Reshaping a minibinder against ferrous iron transport protein A

The starting design is an 88-residue minibinder for bacterial ferrous iron transport protein A. Every structure and binding outcome described here is computed, not measured.

Target sequence: MTLEALAVGTQWRVLGFQKGSADYRKRLLALGVTPGVEFSVSRVAPLGDPIELRLRGAAISVRKGEAQILILEKC

Starting design: QKGDYYYLNVNFYDKNGNLLDIKTERIPKSGGLPKPGKYGQPQVPEGPKDSIKKIIKKIEKVDPKAIKEIKKELKKADIVSIIFVKEQ

Structure prediction before any mutation:
């Protein structure tokens, strides 16, 4: 998945995490980015990083590097 | 020791609500810190940056190095939110 696909106004479902960074996975899980959750992209900083997601009634932001480990399905 | 840390995620916005940046810090757990919310619920919802003064002071007592970087970004921002979660 390319970072350009995470444009403001798009909606996604988390399917899982790519192998690799356990630290990124732990942070994402703690922030509520869990398999099965749906989120929308609400804001993106001018250089495309960070990216603000809305999920579970809250707004969280992630770095592009963290988002790269997500396995996503566009809704 | 694992499990003795929190993640502090601070979001910075300008007065028009445009996202400027985030800072994520791993800070030591301490009894003086507020308890984290469930699943990214904000400890401080989106609001004027002066709304976070009390929580910044509490975190500064625990980890002044982490707060130093947040204060730099805070000078640029008008609106902030804070998410404070337990490391799993």
């Amino acid at each position: 998945m390319t970072l350009e696909a995470l444009a403001v106004g798009t909606q996604w479902r988390v399917l899982g995490f790519q192998k690799g960074s356990a630290d990124y996975r732990k942070r994402l899980l703690a922030l509520g980015v869990t398999p099965g959750v749906e989120f929308s992209v609400s804001r993106v900083a001018p250089l495309g990083d960070p990216i603000e997601l809305r999920l579970r009634g809250a707004a969280i932001s992630v770095r592009k590097g963290e988002a790269q480990i997500l396995i996503l399905e566009k809704c | 020791q694992k499990g003795d840390y929190y993640y502090l995620n601070v979001n910075f916005y300008d007065k028009n609500g445009n996202l400027l940046d985030i800072k994520t810090e791993r800070i030591p757990k301490s009894g003086g810190l507020p308890k984290p919310g469930k699943y990214g619920q904000p400890q401080v919802p989106e609001g004027p940056k002066d709304s976070i003064k009390k929580i910044i002071k509490k975190i500064e007592k625990v980890d002044p190095k982490a707060i130093k970087e947040i204060k730099k970004e805070l000078k640029k921002a008008d609106i902030v939110s804070i998410i404070f979660v337990k490391e799993q």

The binder meets the target with three strands and their neighboring loops. On its first strand, Y7 rests against target R27, N9 and N11 hydrogen-bond to target S61, and Y13 meets target R43 and E52. On its second, D21 forms a salt bridge with target R63, while I22 covers target P50 and S61 through R63. On its third, I83 touches target I60, and V85 touches target A30 and L31.

Each step mutates the best binder so far, called the reference, beginning with this design.

1. After N9->H/G40->I/E46->W, the binder is predicted to hold the target far more loosely than the reference does. N9 bonded to the backbone of target S61, G40 grazed target L31, and E46 paired with the positive charge of target R43. All three sites gain bulk and the variant cannot be placed reliably, so no single mutation takes the blame.

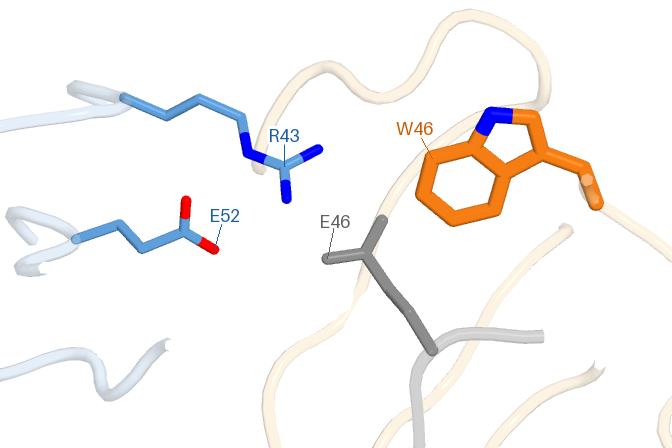
E46->W near target R43 and E52, with the old side chain gray, the new one orange and target residues blue. Dashes in these pictures mark polar contacts in a single prediction; the text follows the consensus of the predictions, so the two can differ.

2. With D21->H, binding is expected to decrease sharply, and no dependable bound arrangement emerges. Histidine lacks the negative charge that D21 offers target R63, which suggests that this salt bridge matters.

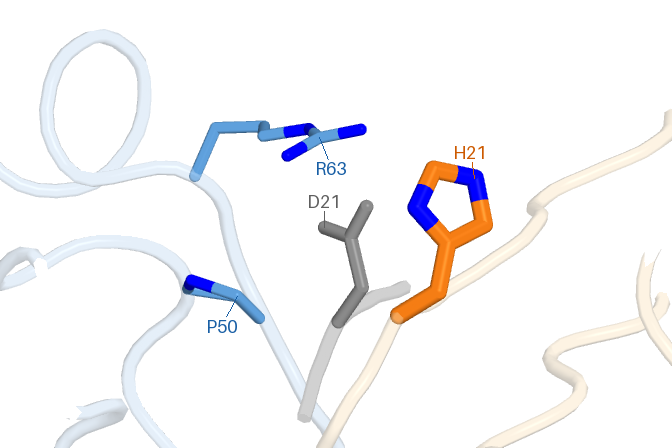
D21->H beside target P50 and R63.

3. In silico, Y7->N should greatly lower affinity. The tyrosine ring gives target R27 a broad surface to lie against. The smaller asparagine probably cannot replace it, and the binder's position becomes uncertain.

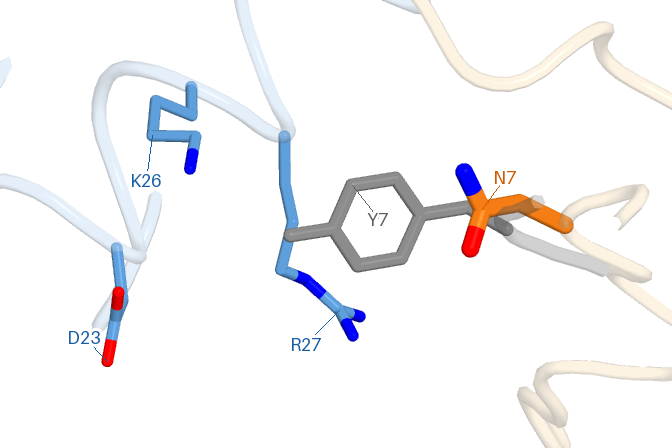
Y7->N near target D23, K26 and R27.

4. When you put G40->Y into the binder, predicted affinity falls steeply, leaving no convincing complex. This loop glycine only brushes target L31, A58 and I60. A ring may crowd that patch, or the loop may need glycine's backbone freedom.

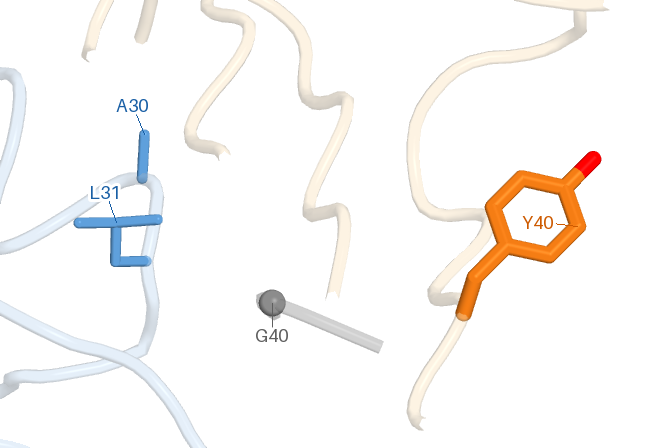
G40->Y beside target A30 and L31.

5. After Y7->N/G17->K/I22->V, the modelled binder holds on more tightly, and this variant becomes the reference. N7 makes no lasting target contact, and K17 keeps its loop's backbone hydrogen bond to target R43. V22 loses target V62 but retains the other contacts of isoleucine. These changes do not explain the gain. Since Y7->N was harmful alone, its effect seems to depend on the accompanying mutations.

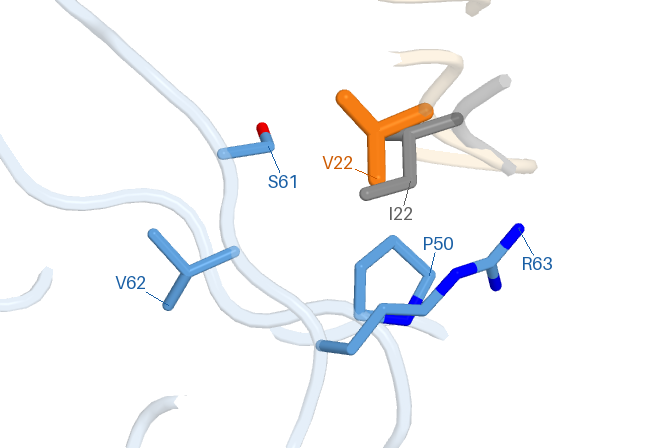
I22->V against target P50, S61, V62 and R63.

6. With V22->H, binding is expected to drop far below the reference, with no trustworthy placement. Valine nestles against target P50, S61 and R63 while its backbone bonds to that arginine. A rigid, polar ring probably suits this site poorly.

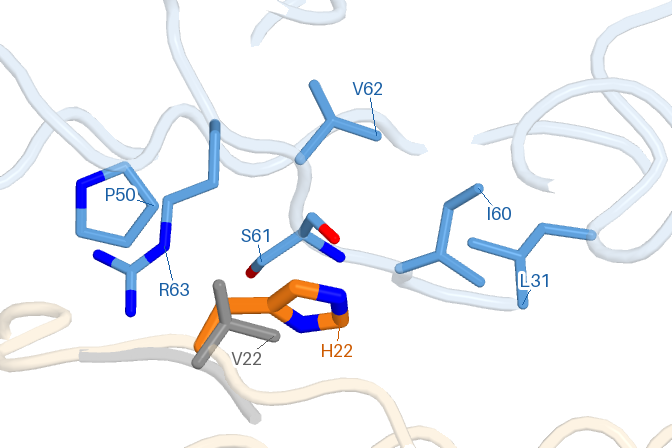
V22->H among target P50, S61, V62 and R63.

7. By computation, L19->I should weaken binding severely. From a binder loop, leucine reaches target R43, A45, P50, I51 and E52, whereas the variant finds no clear seat. Isoleucine is the same size but branches nearer the backbone, so shape appears to matter here.

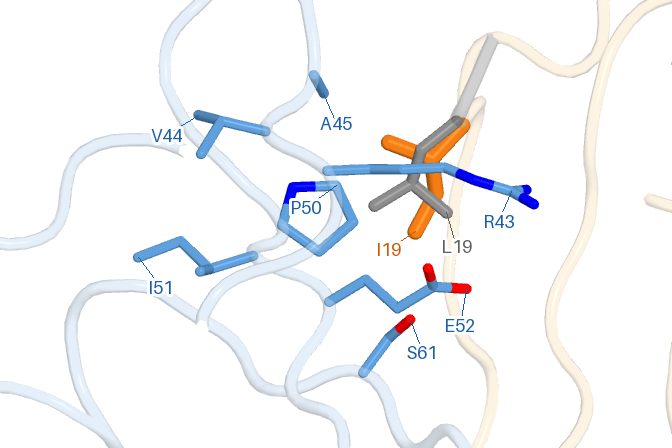
L19->I among target R43, A45, P50, I51 and E52.

8. When you introduce K17->Y/L19->D/P42->D, predicted affinity plunges and the complex is poorly defined. K17 bonded to target R43 through its backbone, and P42 merely skimmed target A58. Replacing the hydrophobic L19 with an acid near target E52 is plausibly costly, but this step does not isolate it.

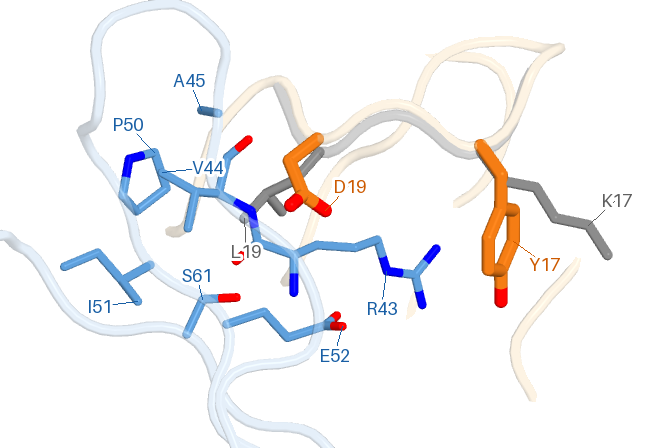
L19->D and K17->Y near target R43, P50 and E52.

9. After V22->A, the binder is predicted to hold on more loosely than the reference. Alanine keeps the backbone bond to target R63 and still touches target P50, but its side chain no longer reaches target S61 or R63. Binder L19 also loses target I51 and E52. A methyl group seems too small to fill the site.

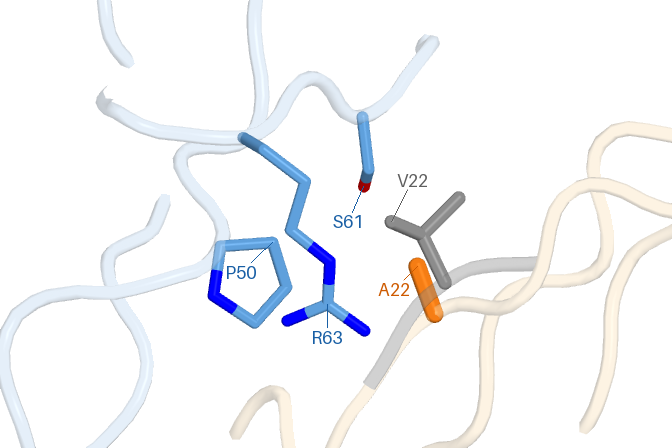
V22->A against target P50, S61 and R63.

10. For N9->G/N11->V/I83->V, binding is expected to decrease greatly. Both asparagines hydrogen-bonded to target S61, which neither glycine nor a valine side chain can reproduce, and valine offers target I60 less surface than isoleucine. The variant has no reliable fit, and the individual costs cannot be separated.

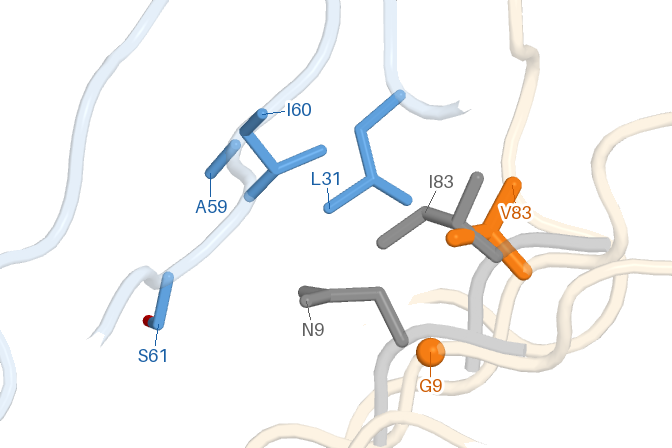
I83->V and N9->G near target L31, I60 and S61.

11. In silico, K17->Y alone should lower affinity drastically, leaving the binding mode unresolved. The bond from K17 to target R43 uses the backbone, which tyrosine also has, so the contacts offer no clear explanation.

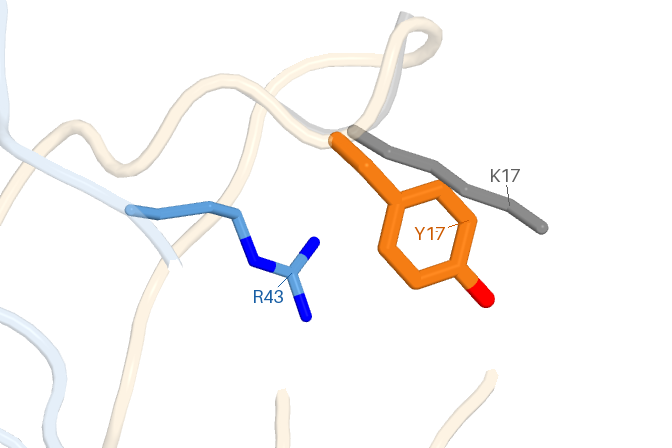
K17->Y beside target R43.

12. When you put L19->V into the binder, computed affinity falls a long way, and no credible docking remains. Valine is shorter than leucine and, like isoleucine, branches early. Both results suggest that the patch around target R43, A45 and P50 favors leucine's shape.

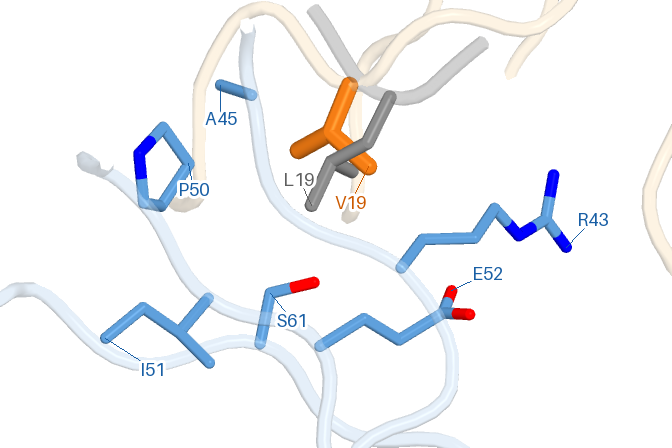
L19->V among target R43, A45, P50 and E52.

13. After V22->M, the binder is predicted to grip more tightly, making this the new reference. Methionine preserves valine's contacts and adds target V62, although binder N9 eases off target L31 and binder L19 off target I51 and E52. A long, flexible, nonpolar chain may fill this site better than valine or alanine without histidine's rigidity.

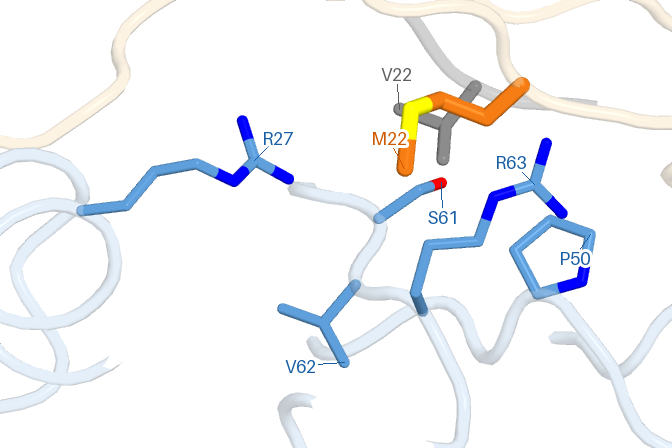
V22->M against target P50, S61, V62 and R63.

14. With N9->D, binding is expected to increase, and the mutation is carried forward. In the reference, N9 has only glancing contact with target L31 and S61. Aspartate, similar in size but charged, forms a salt bridge with R27 on the target's helix, a likely source of the gain. Binder G40 and Q41 also acquire hydrogen bonds to the backbones of target L31 and R56, respectively.

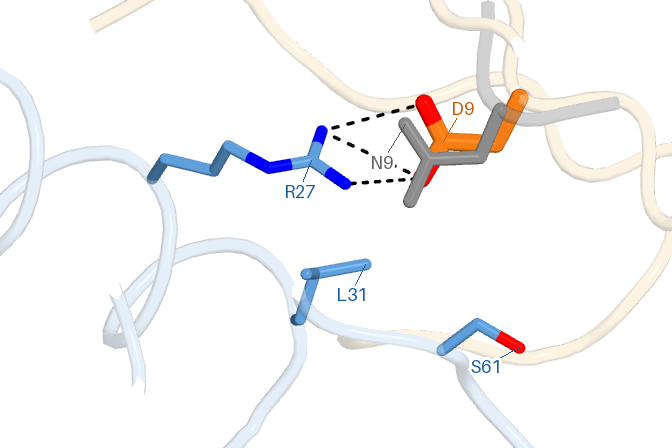
N9->D near target R27, L31 and S61.

15. By computation, K2->T/M22->L/E46->D should reduce affinity heavily. T2 removes a positive charge near target K26, and L22 keeps methionine's contacts. However, the shorter D46 loses the salt bridge to target R43, and binder K17 now lies near that like charge. Binder T24 gains a hydrogen bond to target R63, but binder D21 loses its bridge there, and binder Y39 and G40 release target L31. The lost bridges may contribute, though no mutation is isolated.

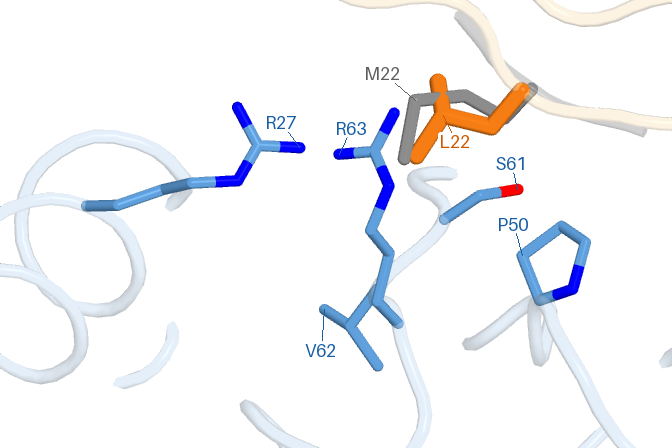
M22->L against target P50, S61, V62 and R63.

16. When you introduce D9->E/D21->Y/Q88->W, predicted affinity drops sharply and the binder's placement is doubtful. The acid facing target R27 lengthens, the acid facing target R63 disappears, and the terminal residue against target K26 grows bulky. Step 2 makes the loss of D21 a reasonable suspect without clearing the others.

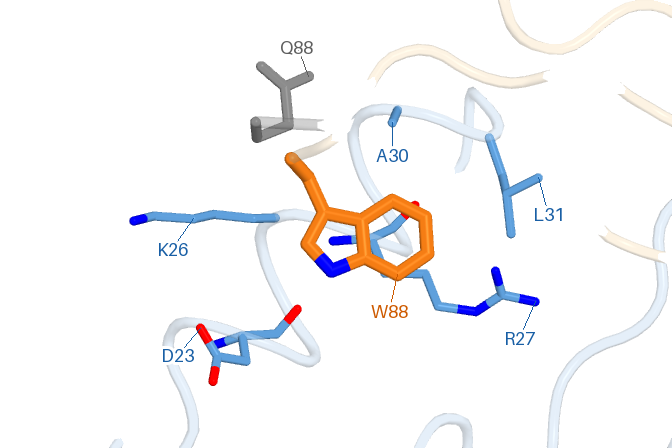
Q88->W near target K26, R27 and A30.

17. After D9->T, the modelled hold is much looser than that of the reference. Threonine hydrogen-bonds to target R27 in place of the salt bridge, and binder Q88 slips off target K26. Together with step 14, this suggests that the position benefits from negative charge beyond simple polarity.

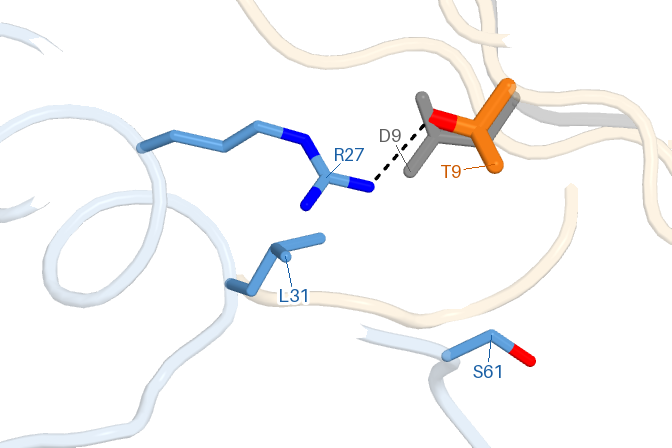
D9->T near target R27, L31 and S61.

18. With G40->M, binding is expected to decrease greatly. Glycine's backbone bond to target L31 vanishes, and methionine finds no stable partner. Binder Y39 loses target L31, G32 and R56, although binder Q41 gains a bond to the backbone of target A30. The added side chain appears to rearrange the loop.

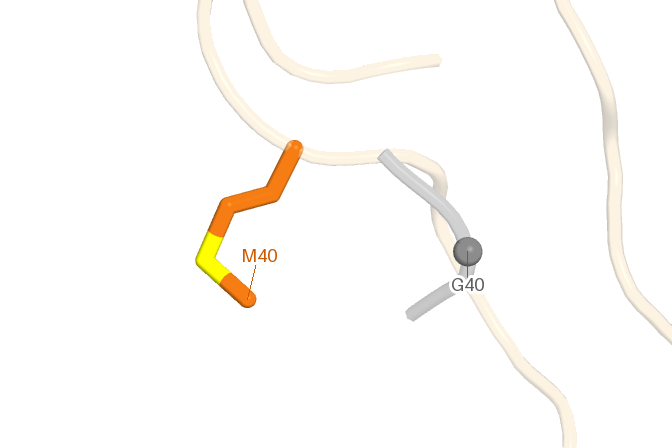
G40->M, with no target residue close enough to be drawn.

19. In silico, M22->F/T24->Y/G40->W should lower affinity severely, with no well-defined complex. Rings replace the methionine against target P50, a threonine that grazes target R27, and the glycine bonded to target L31. The result fits earlier losses at binder position 40, but any of these mutations could contribute.

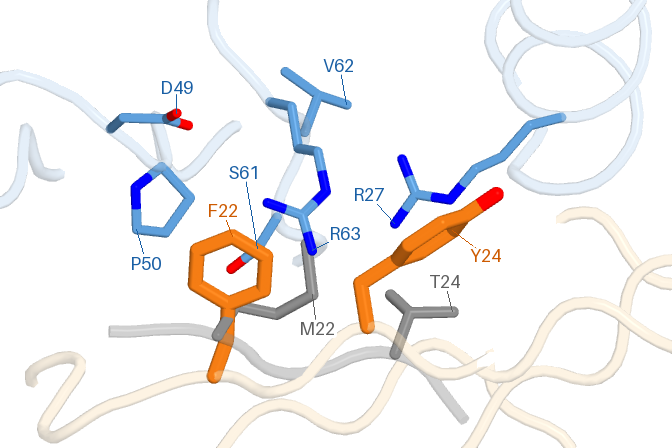
M22->F and T24->Y near target R27, P50 and R63.

The best design overall comes from step 14. It carries Y7->N/N9->D/G17->K/I22->M and is predicted to bind far better than the start, with a confidently modelled interface.

Final design: QKGDYYNLDVNFYDKNKNLLDMKTERIPKSGGLPKPGKYGQPQVPEGPKDSIKKIIKKIEKVDPKAIKEIKKELKKADIVSIIFVKEQ

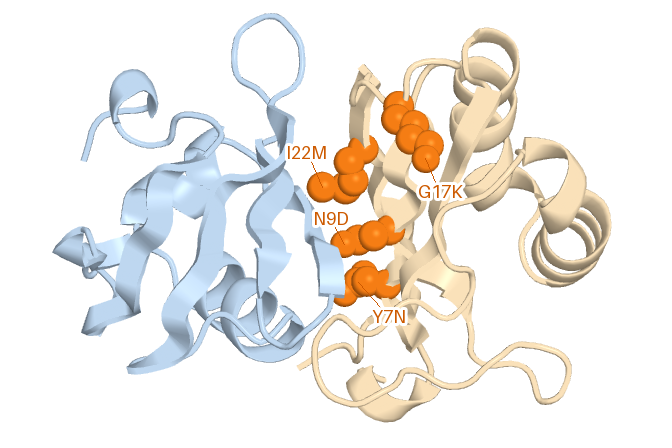
The final complex, with the target pale blue, the binder pale orange and side chains that differ from the start as orange spheres.

For this target, the predictions favor a binder that meets exposed arginines with acids: D9 for target R27, D21 for target R63 and, on less direct evidence, E46 for target R43. Around target P50, they favor nonpolar side chains of particular shape, leucine at binder position 19 and methionine at 22. Glycine at binder position 40 lets the loop bond to target L31, with Y39 lying alongside. The favored interface also retains hydrogen bonds from N11 to target S61 and from Y13 to target E52, and nonpolar contacts from I83 and V85 to target I60, A30 and L31, though none of these is varied alone.

The predictions argue against neutral residues at binder positions 9 and 21, early branching at 19, a tiny side chain or polar ring at 22, tyrosine at 17, and bulk at 40.